Gripping an α-helix that mixes charged and hydrophobic side chains is an awkward chemical problem, because a binder has to cover the greasy patches without stranding the charges beside them. The helical surface in question belonged to the bacterial large ribosomal subunit protein uL29, and the binder was a nanobody.

The target sequence: MSKARDELNILRNLSDEELLRRVDELKRTLFALRSLVKIEGKGNSGQIRNAKKEIARILTIIRERQISKEKNTYKK

The starting nanobody: QVQLVESGGGLVQAGGSLRLSCAASGSGFRIEGMGWYRQAPGKQRELVAVIFPAGITLYADSVEGRSTISSDNAKNTVYLQLSSLKPEDTAVYYCNALVTGPDGPGVLYSYWGQGTQVTVSS

Every structure here was modelled, and each verdict on binding is a prediction from the modelled interface rather than a measurement. Residues are numbered sequentially along each chain, not by an antibody scheme.

In the starting model, the nanobody's CDR1 gathered around target Arg28. Glu32 formed a salt bridge with it, the backbone of Ile31 made a hydrogen bond to it, and Arg30 lay against it despite their like charges. In CDR2, Phe52 covered target Thr29, Ala32 and Leu33, while the backbone of Ala54 was hydrogen-bonded to target Arg22 and Thr29. From CDR3, Leu108 reached target Phe31 and Ala32, and framework Tyr37 made a hydrogen bond to target Glu40. Mutations were made in the nanobody, and each mutant was compared with the current lead, the best design up to that point.

The first mutant had threonine in place of Ile31, arginine in place of Glu32 and tyrosine in place of Phe52, and it was strongly disfavored by the calculation. The nanobody could no longer be placed reliably on the target. Arginine would turn the salt bridge to target Arg28 into a repulsion, and tyrosine would bring a hydroxyl to a largely nonpolar patch, but the three mutations could not be judged separately.

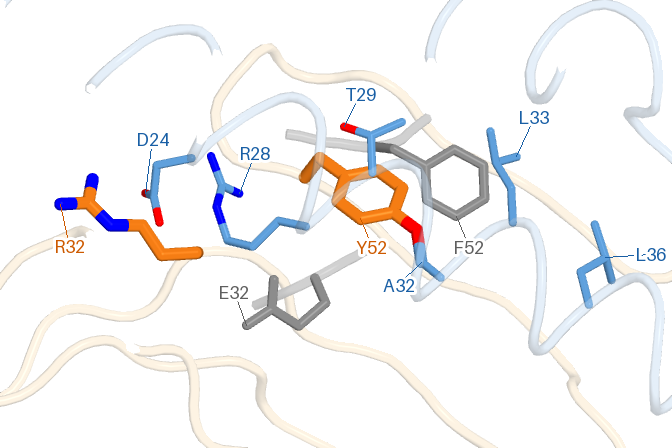
Tyrosine in place of Phe52 and arginine in place of Glu32 near target Arg28, Thr29, Ala32 and Leu33, with old side chains gray, new ones orange and target residues blue. These views use one predicted model apiece and draw its polar contacts as dashes; some don't hold up in repeat predictions, and the text doesn't count them.

Glycine in place of Leu108 was predicted to weaken binding. The leucine had rested on target Phe31 and Ala32, whereas glycine only grazed Phe31. Nanobody Leu98 picked up a contact with Ala32, but this apparently did not make up for the lost hydrophobic cover.

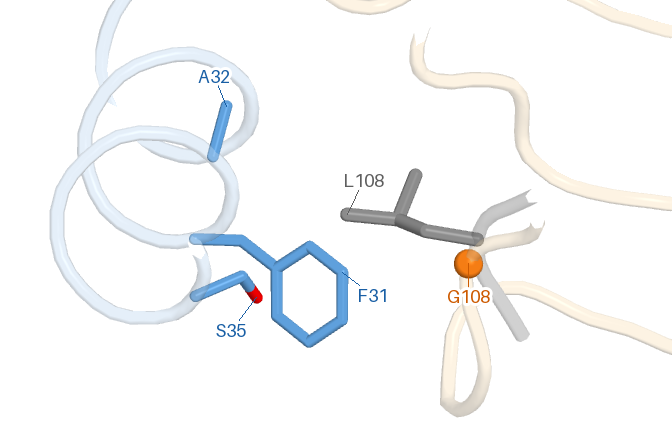
Glycine in place of Leu108, beside target Phe31, Ala32 and Ser35.

A mutant with tyrosine in place of Glu32, glutamine in place of Pro53 and valine in place of Leu108 underperformed badly in silico, leaving no credible docked structure. Tyrosine could not supply the negative charge that had paired with target Arg28, and valine had less reach toward Phe31. Pro53 had only brushed the helix, though replacing it might have altered the loop. Any of these could have contributed.

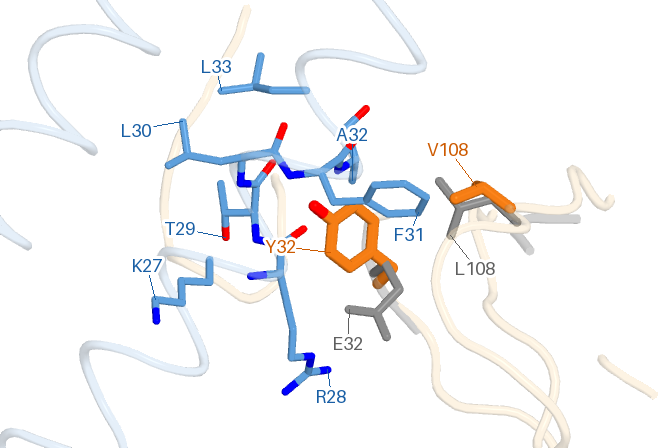
Tyrosine in place of Glu32 and valine in place of Leu108, overlaid on the earlier pose near target Arg28, Phe31 and Ala32.

Tyrosine in place of Gly101, in CDR3, was favored by the calculation, and this mutant became the current lead. Neither residue had a lasting contact with the target. Elsewhere, nanobody Arg30 gained a salt bridge to target Asp24. Replacing a flexible glycine may have restricted the loop usefully, but the contacts at this position did not explain the gain.

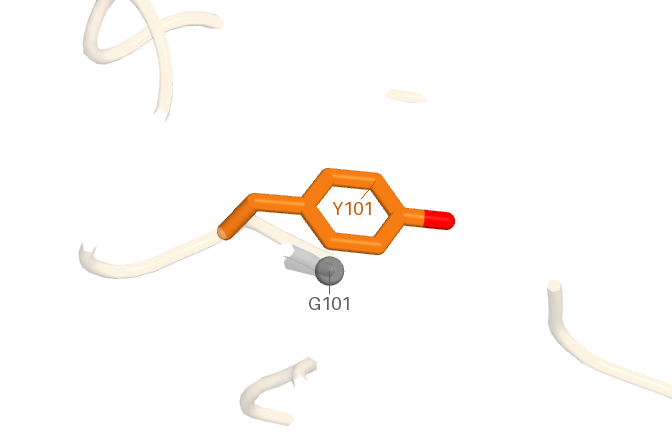
Tyrosine in place of Gly101, with no target residue near enough to draw.

With lysine in place of Arg30, the prediction was essentially unchanged. The salt bridge to target Asp24 disappeared, and the lysine only skimmed Arg28. Perhaps losing an attraction and easing a repulsion cancelled out, or perhaps neither mattered much. The current lead kept its arginine.

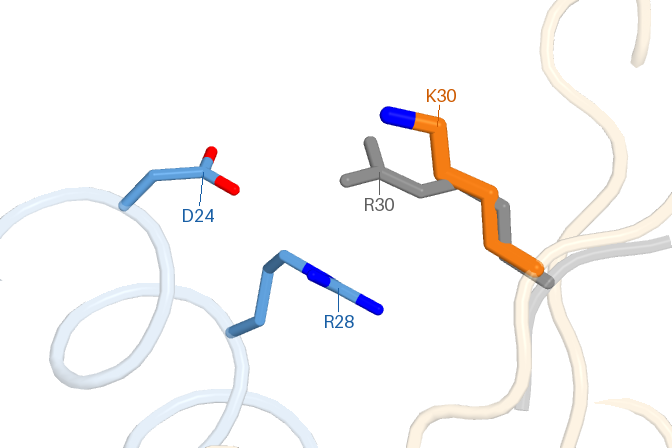
Lysine in place of Arg30, near target Asp24 and Arg28.

The predicted effect of combining leucine in place of Pro53, glutamate in place of Ala54 and arginine in place of Leu108 was strongly negative. No dependable binding mode emerged. In the current lead, Pro53 lay against target Glu25, Arg28 and Thr29, and Ala54 nestled among Glu25, Leu26 and Thr29. Glutamate would put bulk and negative charge beside Glu25, while arginine would put a charge on the Phe31 patch. Both were plausible faults, but neither was tested alone.

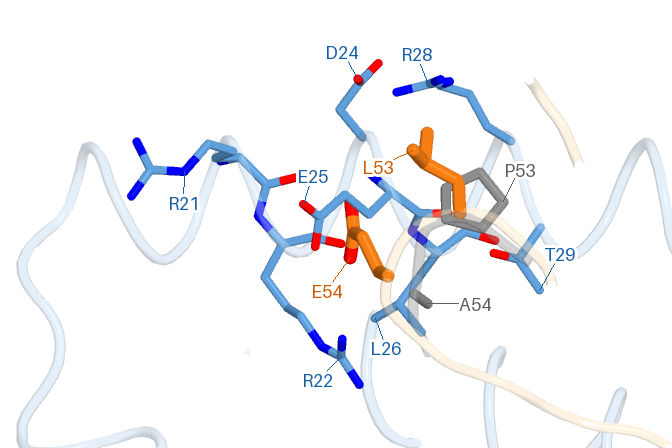
Glutamate in place of Ala54 and leucine in place of Pro53, overlaid on the earlier pose near target Arg22, Glu25, Leu26 and Thr29.

Methionine in place of Leu98 made no appreciable difference in silico and was not kept. This CDR3 leucine had no persistent target contact, and the longer methionine just reached target Ala32, probably too lightly to matter.

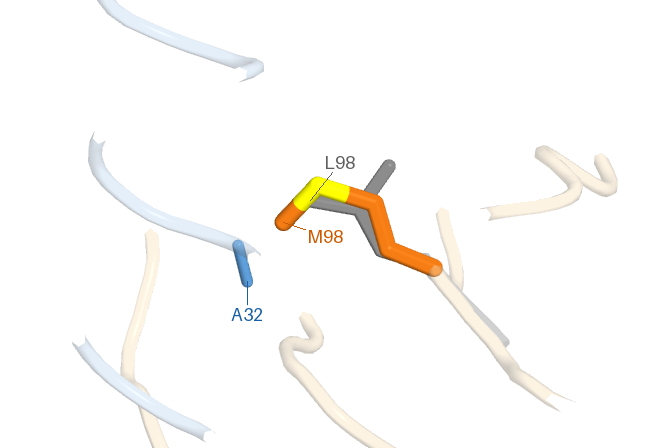
Methionine in place of Leu98, near target Ala32.

The next mutant combined alanine in place of Gly33, valine in place of Pro53 and methionine in place of Leu98. It outperformed the current lead in silico and replaced it, so all three mutations went forward with Tyr101. Met98 now sat properly against target Ala32, and framework Leu47 gained a contact with target Leu36. Val53 kept the proline's contacts with Glu25 and Arg28 but not Thr29, Ala33 stayed clear of the target, and the bridge from Arg30 to Asp24 was lost.

Since methionine alone had been neutral, the gain presumably needed at least one of the other mutations. A small reseating of the loops that improved hydrophobic contact would fit, although no single mutation could be credited.

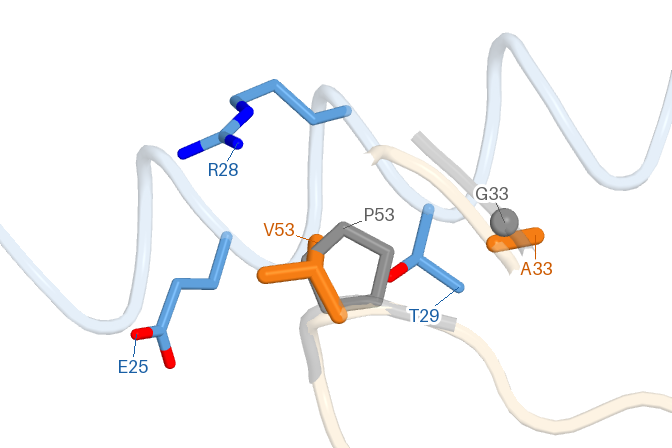
Valine in place of Pro53 and alanine in place of Gly33, with target Glu25, Arg28 and Thr29.

Isoleucine in place of Leu58 was neither favored nor disfavored. This CDR2 position held on to target Leu33 but lost touch with Asn44, in a target loop, and the bridge from Arg30 to Asp24 returned. Either hydrophobic isomer seemed adequate against Leu33, and the leucine stayed.

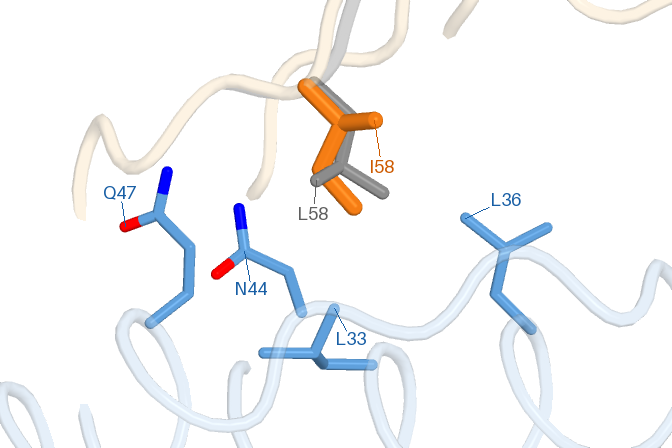
Isoleucine in place of Leu58, near target Leu33, Leu36, Asn44 and Gln47.

Aspartate in place of Gly106 also left predicted binding about where it was. Both residues made only glancing contact with target Phe31, so the new charge could probably remain in water at the edge of the site.

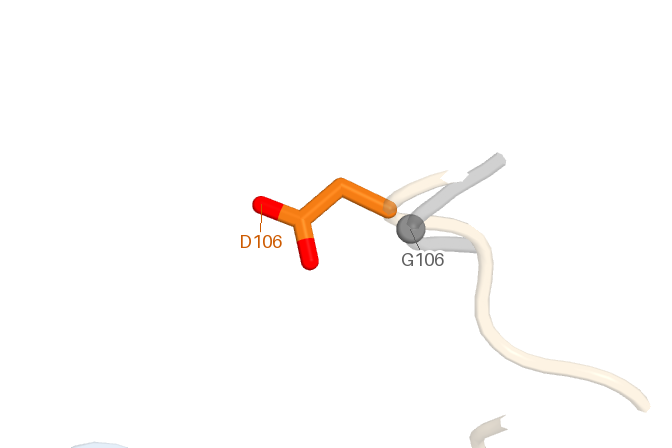
Aspartate in place of Gly106, with no target residue close enough to show.

Together, isoleucine in place of Leu58, isoleucine in place of Val99 and aspartate in place of Gly104 had a neutral predicted effect. Ile58 again kept target Leu33 and gave up Asn44, while the two CDR3 positions stayed off the target. The salt bridge between Arg30 and target Asp24 reappeared, once more without benefit, which suggested that it contributed little.

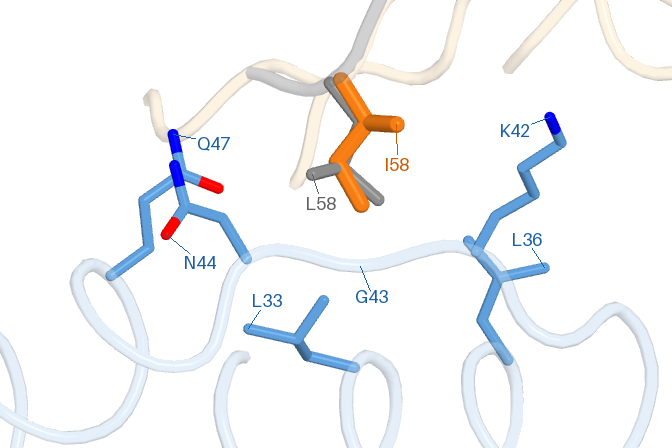
Isoleucine in place of Leu58, with target Leu33, Leu36, Gly43, Asn44 and Gln47.

The calculation was similarly indifferent to leucine in place of Pro102. Neither side chain engaged the target from this part of CDR3. Nanobody Leu58 shifted its contact from target Asn44 to the neighboring Gly43, and the current lead was retained.

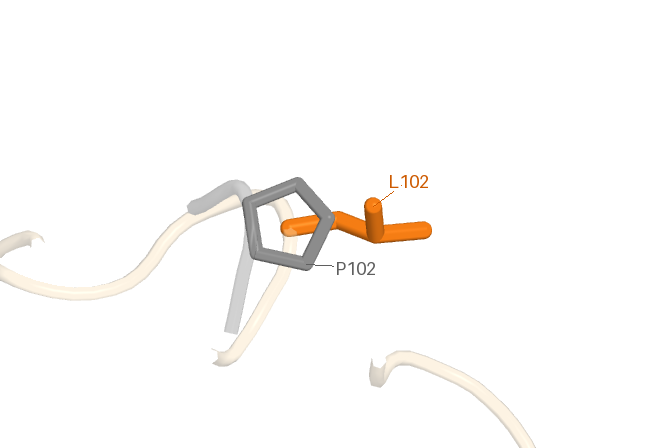
Leucine in place of Pro102, with no target residue within drawing range.

Methionine in place of Val53 was disfavored by the calculation. It preserved the contacts with target Glu25 and Arg28 and even added a backbone hydrogen bond to Thr29, so the contacts did not account for the decline. One possibility is that a long, flexible side chain held this turn of CDR2 less firmly than the compact valine did.

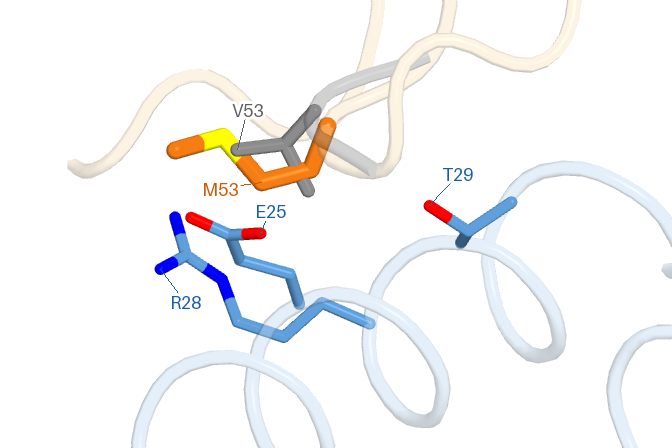
Methionine in place of Val53, against target Glu25, Arg28 and Thr29.

Lysine in place of Arg30, proline in place of Ala54 and lysine in place of Ile56 were together predicted to weaken binding severely. The model found no convincing way to dock this mutant. Lys30 had been harmless in an earlier lead, so suspicion fell on CDR2. Proline lacks an amide hydrogen and constrains the backbone, which could disturb the hydrogen bonds to target Arg22 and Thr29. Lysine at 56 would put a charge where isoleucine had leaned on Thr29 and Gln47.

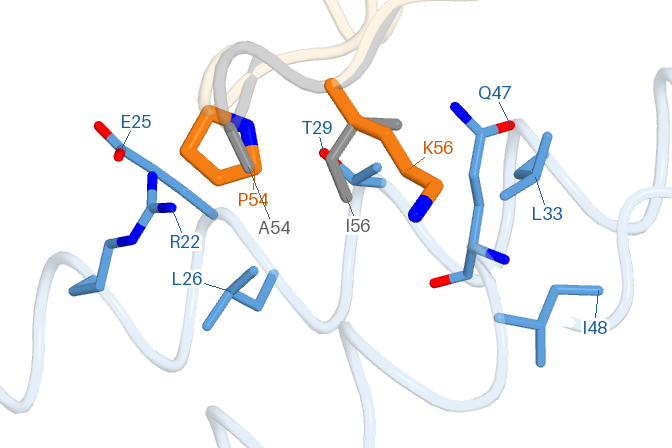
Proline in place of Ala54 and lysine in place of Ile56, overlaid on the earlier pose near target Arg22, Leu26, Thr29 and Gln47.

A mutant carrying tryptophan in place of Glu32, isoleucine in place of Phe52 and glutamine in place of Val53 underperformed by a wide margin in silico. Its position on the target was unresolved. It had given up the acidic partner for target Arg28, the aromatic ring over Thr29, Ala32 and Leu33, and the compact side chain beside Glu25, so the blame could not be apportioned.

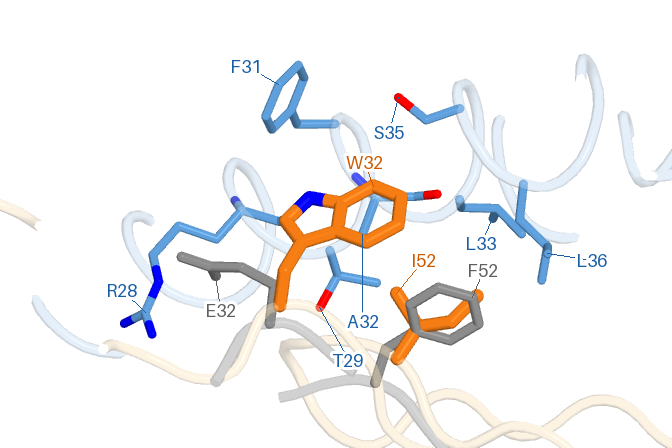
Isoleucine in place of Phe52 and tryptophan in place of Glu32, overlaid on the earlier pose near target Arg28, Thr29, Ala32 and Leu33.

On its own, isoleucine in place of Val99 had no clear predicted effect. Neither residue settled against the target, so the extra carbon had nothing there to cover.

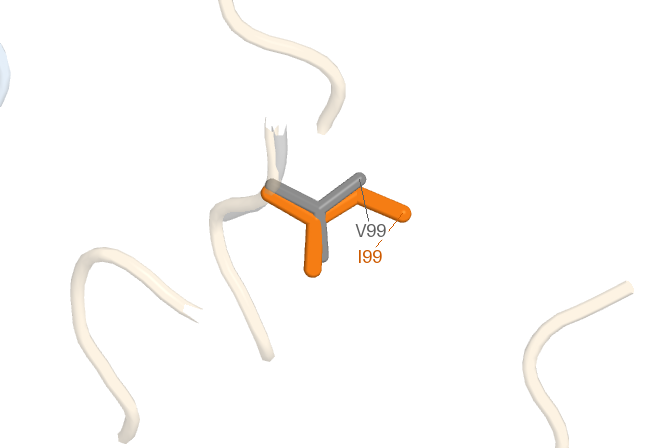
Isoleucine in place of Val99, with no target residue near enough to appear.

Aspartate in place of Gly104, also made singly, performed on a par with the current lead in silico. It found no stable partner on the target, consistent with an exposed stretch of loop that tolerates charge.

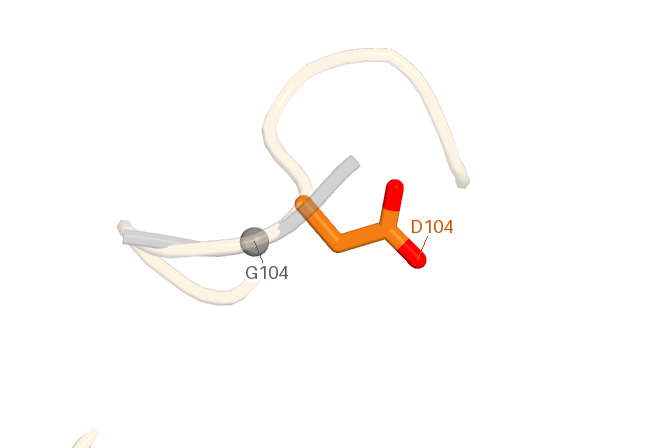
Aspartate in place of Gly104, with no target residue close enough to draw.

For tryptophan in place of Glu32, glutamate in place of Ile56 and isoleucine in place of Gly106, the predicted effect was sharply negative. Again there was no trustworthy complex to inspect. The mutations removed the carboxylate facing target Arg28, charged the contact with Thr29 and Gln47, and added bulk near Phe31. Every mutant that replaced Glu32 had lost its docking, though each carried other mutations too.

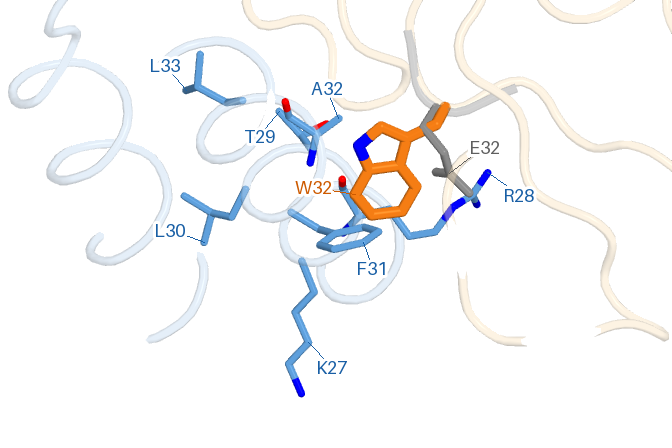
Tryptophan in place of Glu32, overlaid on the earlier pose near target Lys27, Arg28, Phe31 and Ala32.

The best design overall was therefore the lead with alanine in place of Gly33, valine in place of Pro53, methionine in place of Leu98 and tyrosine in place of Gly101. It was predicted to bind much more strongly than the starting nanobody, although confidence in its modelled interface was only moderate.

Its sequence: QVQLVESGGGLVQAGGSLRLSCAASGSGFRIEAMGWYRQAPGKQRELVAVIFVAGITLYADSVEGRSTISSDNAKNTVYLQLSSLKPEDTAVYYCNAMVTYPDGPGVLYSYWGQGTQVTVSS

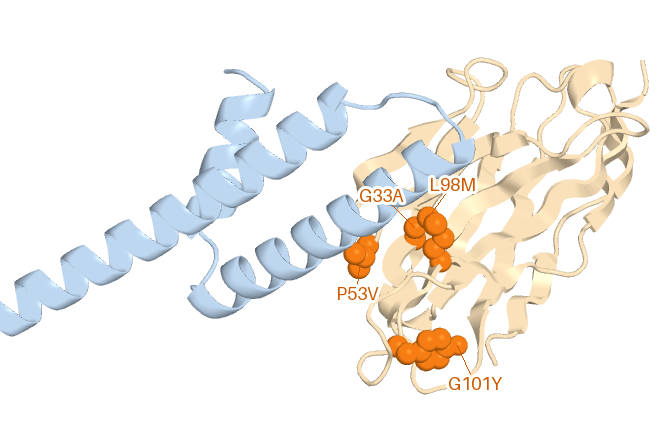
The final complex, with the target pale blue, the nanobody pale orange and the side chains that differ from the start as orange spheres.

The predictions favor a binder that answers target Arg28 with an acidic residue, here Glu32, and covers the adjoining helical face with hydrophobic side chains. Phe52 served Thr29, Ala32 and Leu33, while Leu108 served Phe31 and Ala32, assisted at Ala32 by Met98. Leu47 and Val50 covered target Leu36, and either leucine or isoleucine at 58 suited Leu33. In CDR2, the favored arrangement was a compact valine at 53, a small alanine at 54 with its backbone bonded to target Arg22 and Thr29, and a nonpolar isoleucine at 56. The single mutations spoke most directly for keeping the side chain at 108 and not lengthening the one at 53, while the case for positions 32, 52, 54 and 56 rested on combined mutations.

The predictions argue against removing the acid at 32, putting charges on the hydrophobic contacts, or placing bulk or proline at 54. They offer little reward for pursuing target Asp24, or for the substitutions tried at nanobody positions 99, 102, 104 and 106. They do favor tyrosine at 101, so a residue away from the target can still be worth varying.